User: Which surface of the target does this antibody Fv cover? The target is an NTP pyrophosphohydrolase MazG putative catalytic core domain-containing protein from Agathobacter rectalis.

Target sequence: MELKEFKEKFNSISLTDEKLQDYINYISEDIDENYTISQHVIICIEECSELQQTLTKLIRGKTEDKMHILEEMADVILAIKYLQNKLNITDEELNKAIGVKAKRNYDRCH

Starting design: VH: EVQLQQSGAELVRPGALVKLSCKASGFTTNKYVVHWVKQRPEQGLEWIGWIIIRSGATIYDPRFRGKASITADTSSNTAYLQLSSLTSEDAAVYYCATHPVHSPIPLRYWGQGTTLTVSA VL: DIQMTQSPSSLFASLGGKVTITCKASQDISKGLAWFQHKPGKGPRLLIHYASKLLPGIPSRFSGSGSGRDYSFSISNLEPEDIATYYCLQNEIPYTFGGGTKLEIK

Co-folded model of the target and the binder:
Amino acid sequence: MELKEFKEKFNSISLTDEKLQDYINYISEDIDENYTISQHVIICIEECSELQQTLTKLIRGKTEDKMHILEEMADVILAIKYLQNKLNITDEELNKAIGVKAKRNYDRCH
Amino acid sequence: EVQLQQSGAELVRPGALVKLSCKASGFTTNKYVVHWVKQRPEQGLEWIGWIIIRSGATIYDPRFRGKASITADTSSNTAYLQLSSLTSEDAAVYYCATHPVHSPIPLRYWGQGTTLTVSA
Amino acid sequence: DIQMTQSPSSLFASLGGKVTITCKASQDISKGLAWFQHKPGKGPRLLIHYASKLLPGIPSRFSGSGSGRDYSFSISNLEPEDIATYYCLQNEIPYTFGGGTKLEIK
Repeated sequence: MELKEFKEKFNSISLTDEKLQDYINYISEDIDENYTISQHVIICIEECSELQQTLTKLIRGKTEDKMHILEEMADVILAIKYLQNKLNITDEELNKAIGVKAKRNYDRCH
Repeated sequence: EVQLQQSGAELVRPGALVKLSCKASGFTTNKYVVHWVKQRPEQGLEWIGWIIIRSGATIYDPRFRGKASITADTSSNTAYLQLSSLTSEDAAVYYCATHPVHSPIPLRYWGQGTTLTVSA
Repeated sequence: DIQMTQSPSSLFASLGGKVTITCKASQDISKGLAWFQHKPGKGPRLLIHYASKLLPGIPSRFSGSGSGRDYSFSISNLEPEDIATYYCLQNEIPYTFGGGTKLEIK
């Protein structure tokens, strides 16, 4: 998707948290019928590389569009969500893992 | 149309090092994976590893760690397989294969193969 | 590593006939399996992915099926160009091929 098209769709989308989760669940089910775990790993690696390249341009050029960074972040998050669903990791399990790490960081500062 | 062009046949001595190439054309992006596959007549096909062209990320079958090194040059759309400390067991035909990163169809397009002969 | 046991290692068949080749995985591979045709002097040709899905341009006389650990590949109405070695490939890293099946027509 071109950045211009992303910006147009970003400004026009109407979304609830429930609707967002419905999109993710529907696509995860459709993708699951065609993709192996290894193929999801390849996609995750590619999306992380794309975000890395965008962040590198920001440091060097100082002119990188925040909307481009947001788009790449969304791609990474979606790739992680599809892999999570493929591995049968629940949101509760993921939230617990995040909480362990966040609490450690909090405890180090306080 | 996606095409893979592999480098020509190699005749090398035991203990030497060789670097094989695989040039991709016909992709509209650099978002693809290149696999390397070894074929010996009596052993069939063996997957060596892959490289994600854009990131340079690689994974190898454990049997080829220390033997094979996969690299890529994104400016020329070329992947390389380097084989070290060559023995008669390395004599084989080597194929590259590719598919777009987001495609569910793995190893979709194949090169013509490169024959490696190891002689004393 | 996931081991793939392909059977038979070779077979003979008649023109117009039907053959079936099997691959058994050492563990559940959830239809992550492809079938390839390989002729001397050429690169392998992908025929079927995800156990049963034909690639565009592949004749419908080729078919695949299976789930879990047990997978089958069939060719009906055999033609002379079907003389080849056939391989399955399981699609989890590290990828592994079956031992191959050499098809000859008598």

Advisor: It covers a short loop at Tyr35 and Thr36 and the helices on either side, from Asp32 to Gln53. The light chain meets the polar stretch up to Ser38. The heavy chain reaches the loop and covers a hydrophobic patch of Ile42, Ile43 and Ile45, bordered by acidic Glu46, Glu47 and Glu50.

All structures and binding outcomes here are computed predictions, and none comes from an experiment. H: and L: mark the binder's heavy and light chains, each numbered sequentially, while unprefixed residues are the target's. Each trial is compared with the reference, the best design so far.

User: What does H:p.Val101Thr do?

Advisor: Predicted binding is essentially unchanged, so the starting design remains the reference. In CDR-H3, valine rests against Ile42, Ile43 and Glu46. Threonine, similar in shape but more polar, lets go of Ile43 and keeps the others, while H:Lys31 settles against Glu50.

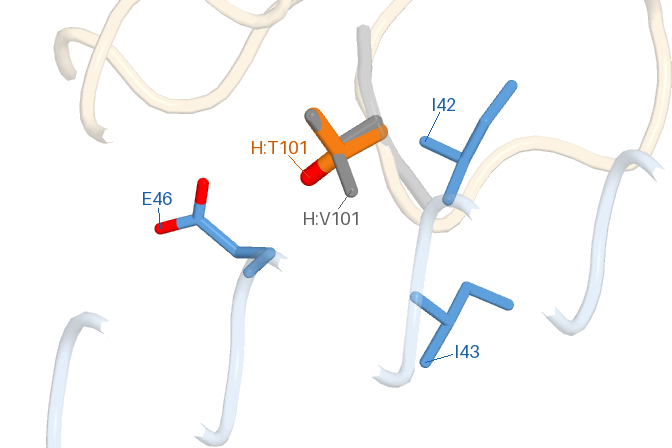
H:p.Val101Thr is shown near Ile42, Ile43 and Glu46, with the old side chain gray, the new one orange and target residues blue. Dashes in these pictures mark polar contacts in a single prediction; the text goes by what most predictions agree on, which may be fewer bonds.

User: And H:p.Ile52Thr?

Advisor: It gives a predicted loss. This CDR-H2 isoleucine lies against Ile42 and Ile45, and a smaller, polar side chain probably covers that hydrophobic pair poorly. The variant has no reliable placement, so its contacts are unknown.

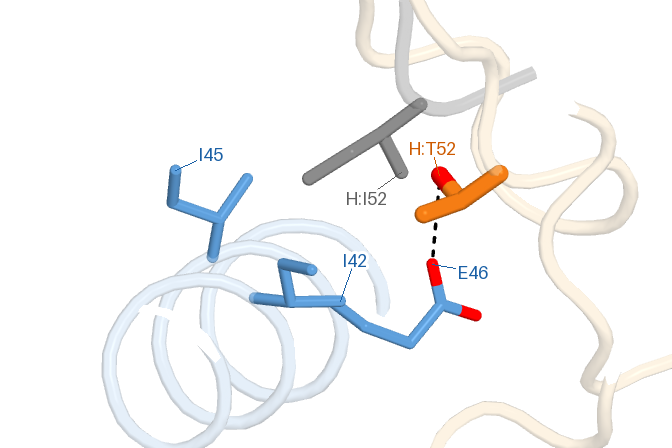
H:p.Ile52Thr is shown with Ile42, Ile45 and Glu46.

User: What about H:p.Ser103Arg/L:p.Tyr50Ser?

Advisor: The pair is predicted to destabilize the complex greatly. H:Ser103 only grazes Tyr35 and Gln39, whereas L:Tyr50 in CDR-L2 lies along Glu33 and Asn34 and hydrogen-bonds to the backbone of Asp32 and Glu33. Arginine may crowd the site, or serine may be too short, but the variant's binding geometry is too uncertain to tell.

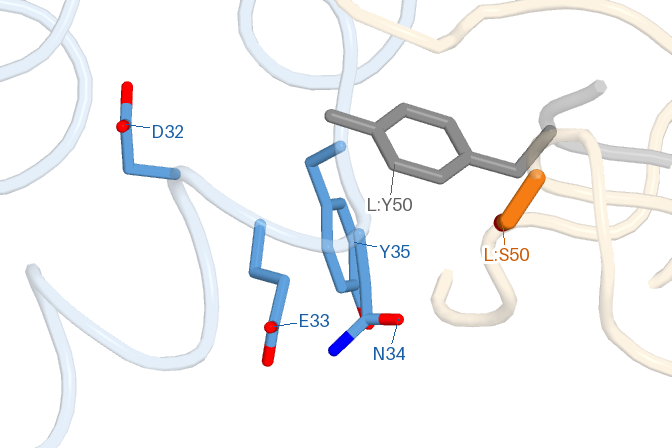
L:p.Tyr50Ser is shown beside Asp32, Glu33, Asn34 and Tyr35.

User: How does H:p.Arg54His fare?

Advisor: The prediction is about level with the reference. The CDR-H2 arginine forms salt bridges with Glu46 and Glu50 and a hydrogen bond to Gln53. Histidine gives up the salt bridges but touches both glutamates and hydrogen-bonds to Glu46 and Gln53, suggesting that polar contact can substitute for a full charge.

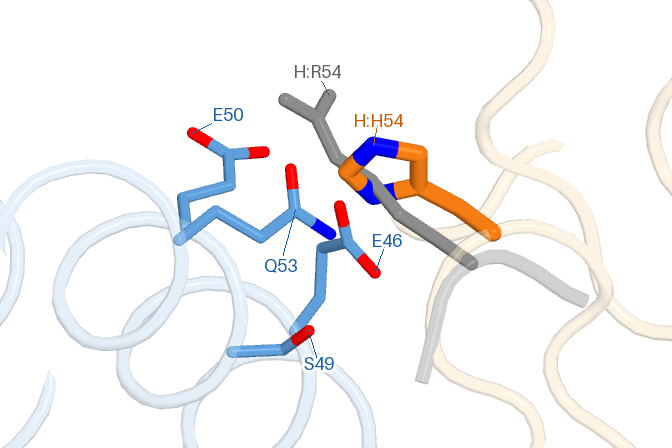
H:p.Arg54His is shown with Glu46, Ser49, Glu50 and Gln53.

User: And next door, H:p.Ser55Pro?

Advisor: It makes no appreciable difference to predicted binding. Proline sits against Ile45 and Ser49, which serine only brushes, and H:Lys31 gains a salt bridge to Glu46. However, H:Arg54 loses its bridge to Glu46 and its packing against both glutamates, so the effects may cancel.

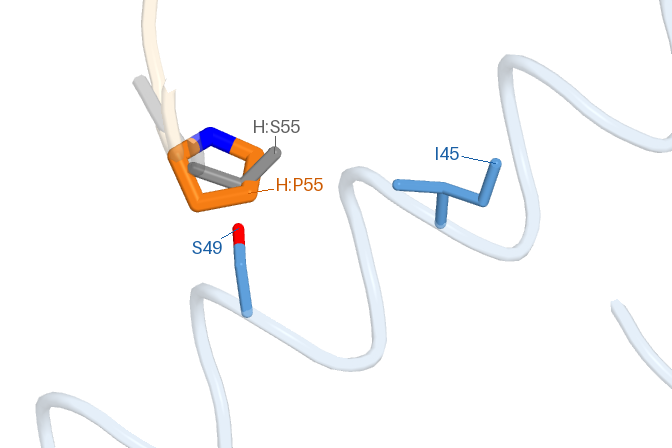
H:p.Ser55Pro is shown near Ile45 and Ser49.

User: What comes of H:p.Arg54Lys/H:p.Ser103Thr?

Advisor: A predicted loss. Lysine keeps the charge but lacks arginine's broad hydrogen-bonding group for Glu46, Glu50 and Gln53, while threonine adds a branch near Tyr35 and Gln39. Either could be responsible, and there is no dependable model of the new contacts.

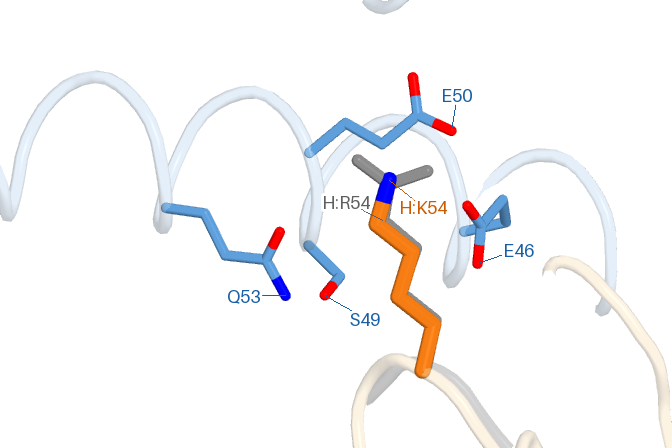
H:p.Arg54Lys is shown with Glu46, Ser49, Glu50 and Gln53.

User: What happens with H:p.Ile52Ala?

Advisor: It is predicted to destabilize the complex. The variant cannot be placed with confidence, but a methyl group is presumably too short to reach Ile42 and Ile45 as isoleucine does. Being nonpolar seems insufficient here.

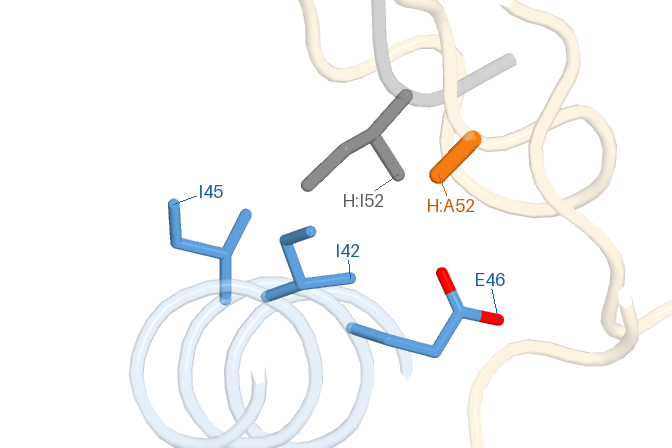
H:p.Ile52Ala is shown beside Ile42, Ile45 and Glu46.

User: And H:p.Ile52Thr/H:p.Arg54Ala?

Advisor: The predicted loss is large, beyond that of threonine alone. No clear binding arrangement emerges. Alanine cannot make the polar bonds that arginine or histidine offers to Glu46 and Gln53, which plausibly compounds poorer coverage of Ile42 and Ile45.

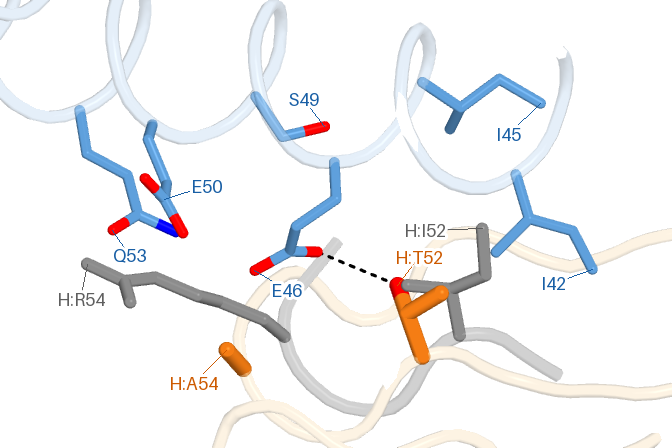
H:p.Ile52Thr/H:p.Arg54Ala is shown with Ile42, Ile45, Glu46, Ser49, Glu50 and Gln53.

User: What does L:p.Tyr50Asn do?

Advisor: Predicted binding holds steady. Asparagine loses the ring's packing and the bond to Asp32, but keeps the bond to the Glu33 backbone and adds one to Asn34. H:Pro104 also slips off Asn34. This polar edge apparently accepts a well-placed amide in place of a ring.

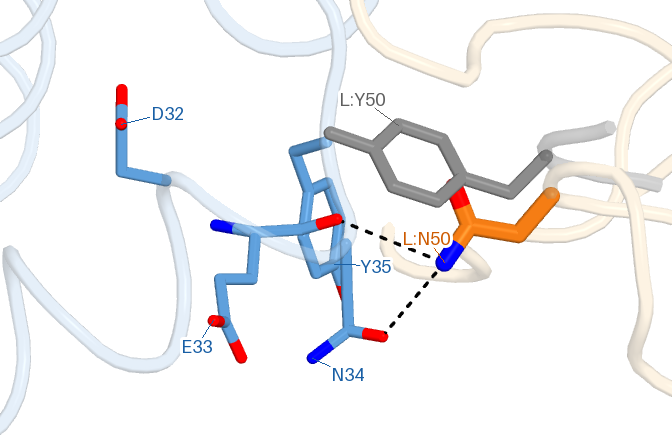
L:p.Tyr50Asn is shown with Asp32, Glu33, Asn34 and Tyr35.

User: How about H:p.Ile52Val?

Advisor: The result is a predicted loss. Valine is branched and hydrophobic like isoleucine, only a carbon shorter. Its contacts are unresolved, but the outcome suggests that covering Ile42 and Ile45 takes isoleucine's full reach.

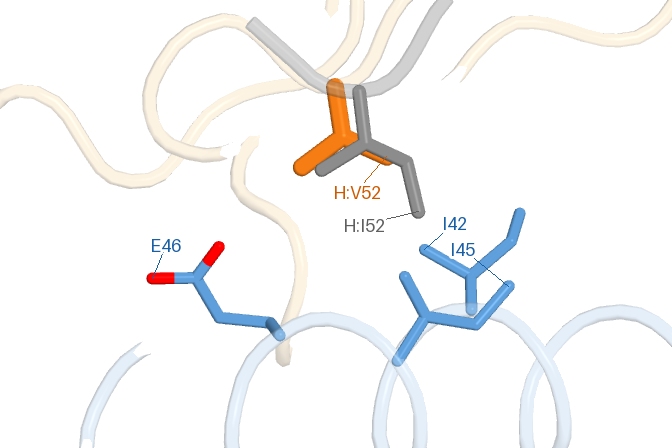
H:p.Ile52Val is shown near Ile42, Ile45 and Glu46.

User: What is the outcome of H:p.His102Tyr/L:p.Glu92Asn?

Advisor: A predicted gain, and this design becomes the reference. In CDR-H3, tyrosine preserves histidine's backbone bond to Tyr35, contact with Ile43 and hydrogen bond to Glu47, and adds packing against Glu47.

In CDR-L3, asparagine stays against Thr36 and Ile37 and now bonds to Ser38 backbone to backbone, while L:Ile93 leaves Ser38. Removing a negative charge may also suit this acidic surface. This trial alone cannot divide the credit.

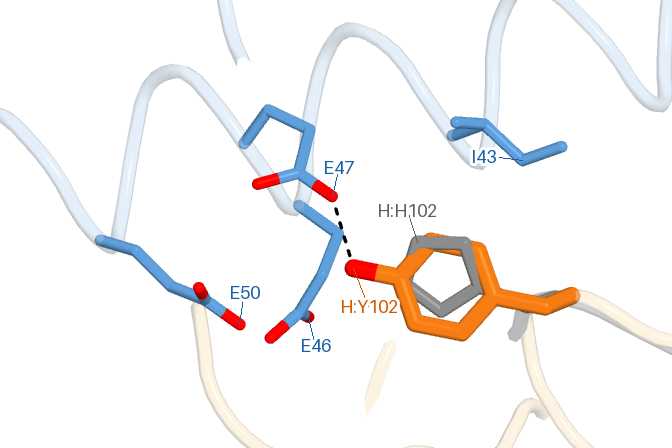
H:p.His102Tyr is shown with Ile43, Glu46, Glu47 and Glu50.

User: From there, what does H:p.Val101Phe/L:p.Pro94Asn do?

Advisor: It is predicted to destabilize the complex. Phenylalanine keeps Ile42 and Glu46 but loses Ile43, while H:Lys31 stops packing against Glu46 and H:Val33 comes away from Ile42. In CDR-L3, asparagine makes a backbone bond to Ser38, which proline hardly reaches. The bulky ring may displace its neighbours, though neither change is isolated.

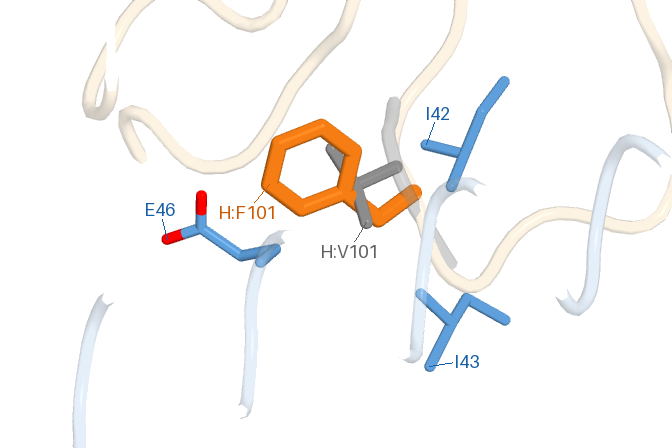
H:p.Val101Phe is shown beside Ile42, Ile43 and Glu46.

User: And H:p.Ile52Leu/H:p.Tyr102His?

Advisor: Together they give a predicted loss. Leucine keeps Ile45 but trades Ile42 for Glu46, a poorer partner for a hydrocarbon. Histidine retains the hydrogen bonds without tyrosine's packing against Glu47, and L:Asn92 loses its packing against Ile37. Either change could account for the outcome.

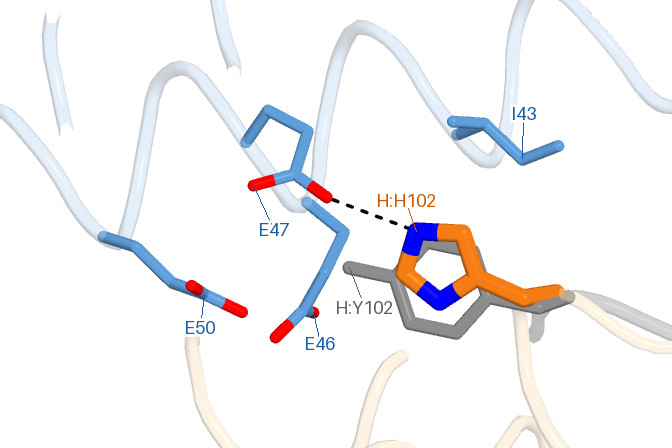
H:p.Tyr102His is shown with Ile43, Glu46, Glu47 and Glu50.

User: What about H:p.Tyr102Arg?

Advisor: It brings a large predicted loss. Arginine keeps the backbone bond to Tyr35 and forms a salt bridge with Glu47, but no longer lies against Ile43 or Glu47. CDR-L3 also shifts toward Ser38, with L:Asn92 leaving Thr36 and Ile37. A ring's snug fit seems to matter more here than pairing charges.

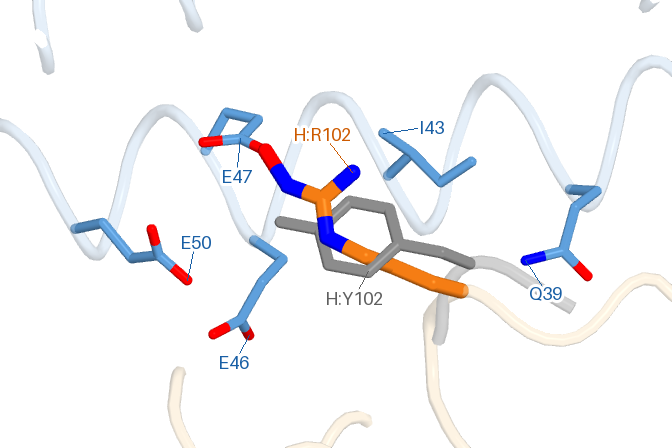
H:p.Tyr102Arg is shown with Gln39, Ile43, Glu46, Glu47 and Glu50.

User: How does L:p.Lys53Pro compare?

Advisor: It is predicted to be roughly neutral, and the reference stays. The CDR-L2 lysine hydrogen-bonds to Asn34 and the Glu33 backbone, whereas proline makes no lasting contact with the target. Those bonds probably contribute little, as is common where water competes for them.

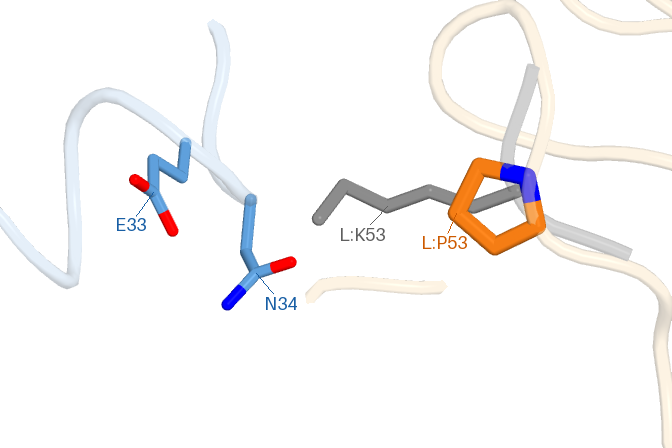
L:p.Lys53Pro is shown near Glu33 and Asn34.

User: And H:p.Ile52Phe/L:p.Tyr50His?

Advisor: This combination is predicted to destabilize the complex severely, leaving no trustworthy placement. Phenylalanine may be too bulky against Ile42 and Ile45. Histidine may not reproduce tyrosine's bond to the Asp32 backbone or its fit along Glu33, Asn34 and Thr36. Their effects cannot be separated.

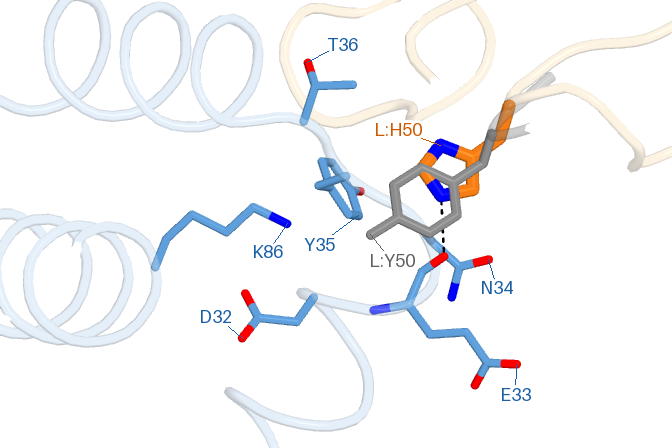
L:p.Tyr50His is shown with Asp32, Glu33, Asn34, Tyr35, Thr36 and Lys86.

User: What does L:p.Asn92Glu do?

Advisor: Restoring glutamate gives a predicted loss. It still touches Thr36 and Ile37 and bonds to Ser38, and L:Ile93 returns to Ser38, but asparagine's backbone-to-backbone bond is gone. Since H:Tyr102 stays in place, this shows that L:Asn92 contributes in its own right, perhaps through that bond or its lack of charge.

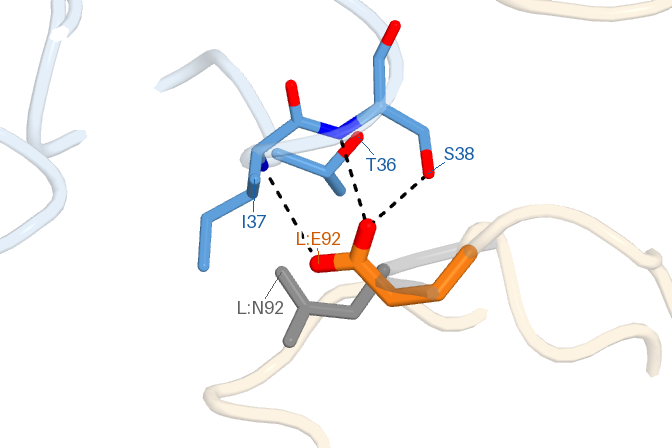
L:p.Asn92Glu is shown beside Thr36, Ile37 and Ser38.

User: And L:p.Pro94Gly?

Advisor: It is predicted to stabilize the complex and becomes the reference. Proline only skims Ser38, while glycine makes a backbone hydrogen bond to it, although L:Asn92 gives up its packing against Thr36 and Ile37. Glycine's free backbone amide and flexibility may let the loop settle better. Asparagine makes such a bond too, but its own effect is obscured by the accompanying H:p.Val101Phe.

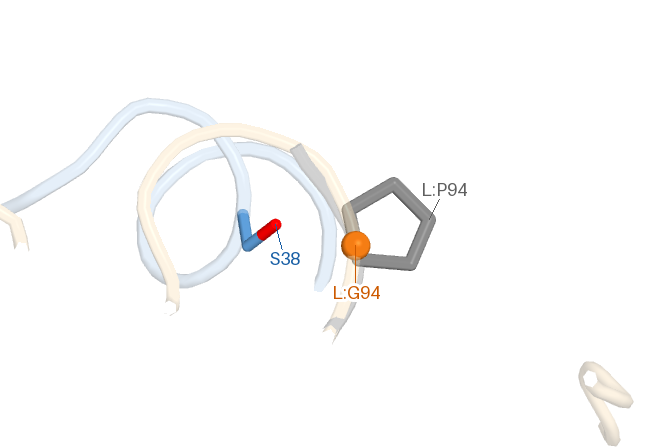
L:p.Pro94Gly is shown with Ser38.

User: Which design is best overall?

Advisor: The one carrying H:p.His102Tyr/L:p.Glu92Asn/L:p.Pro94Gly. It shows a large predicted gain over the start, with moderate confidence in the modelled interface.

Final design: VH: EVQLQQSGAELVRPGALVKLSCKASGFTTNKYVVHWVKQRPEQGLEWIGWIIIRSGATIYDPRFRGKASITADTSSNTAYLQLSSLTSEDAAVYYCATHPVYSPIPLRYWGQGTTLTVSA VL: DIQMTQSPSSLFASLGGKVTITCKASQDISKGLAWFQHKPGKGPRLLIHYASKLLPGIPSRFSGSGSGRDYSFSISNLEPEDIATYYCLQNNIGYTFGGGTKLEIK

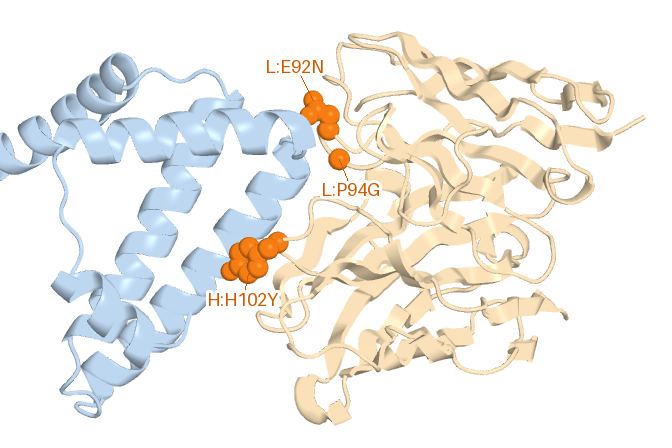
The final complex is shown with the target pale blue, the binder pale orange and the side chains that differ from the start as orange spheres.

User: What does this target want from a binder?

Advisor: The predictions favor close hydrophobic cover of Ile42, Ile43 and Ile45. That means isoleucine at H:52 and a compact residue such as valine or threonine at H:101, with H:Val33 and H:Trp50 also against Ile42. At H:102 they favor a ring, tyrosine in the best design, that lies against Ile43 and bonds to Glu47.

Along the acidic border, H:Lys31 pairs with Glu50, and arginine or histidine at H:54 reaches Glu46 and Gln53. Around Ile37 and Ser38, the predictions favor backbone hydrogen bonding, with neutral asparagine at L:92 and glycine at L:94. The edge near Asn34 appears more forgiving, accepting tyrosine or asparagine at L:50 and proline at L:53.

They disfavor smaller side chains at H:52, arginine at H:102 and glutamate at L:92. Phenylalanine at H:52 or H:101 is also suspect, although each appears only alongside another change.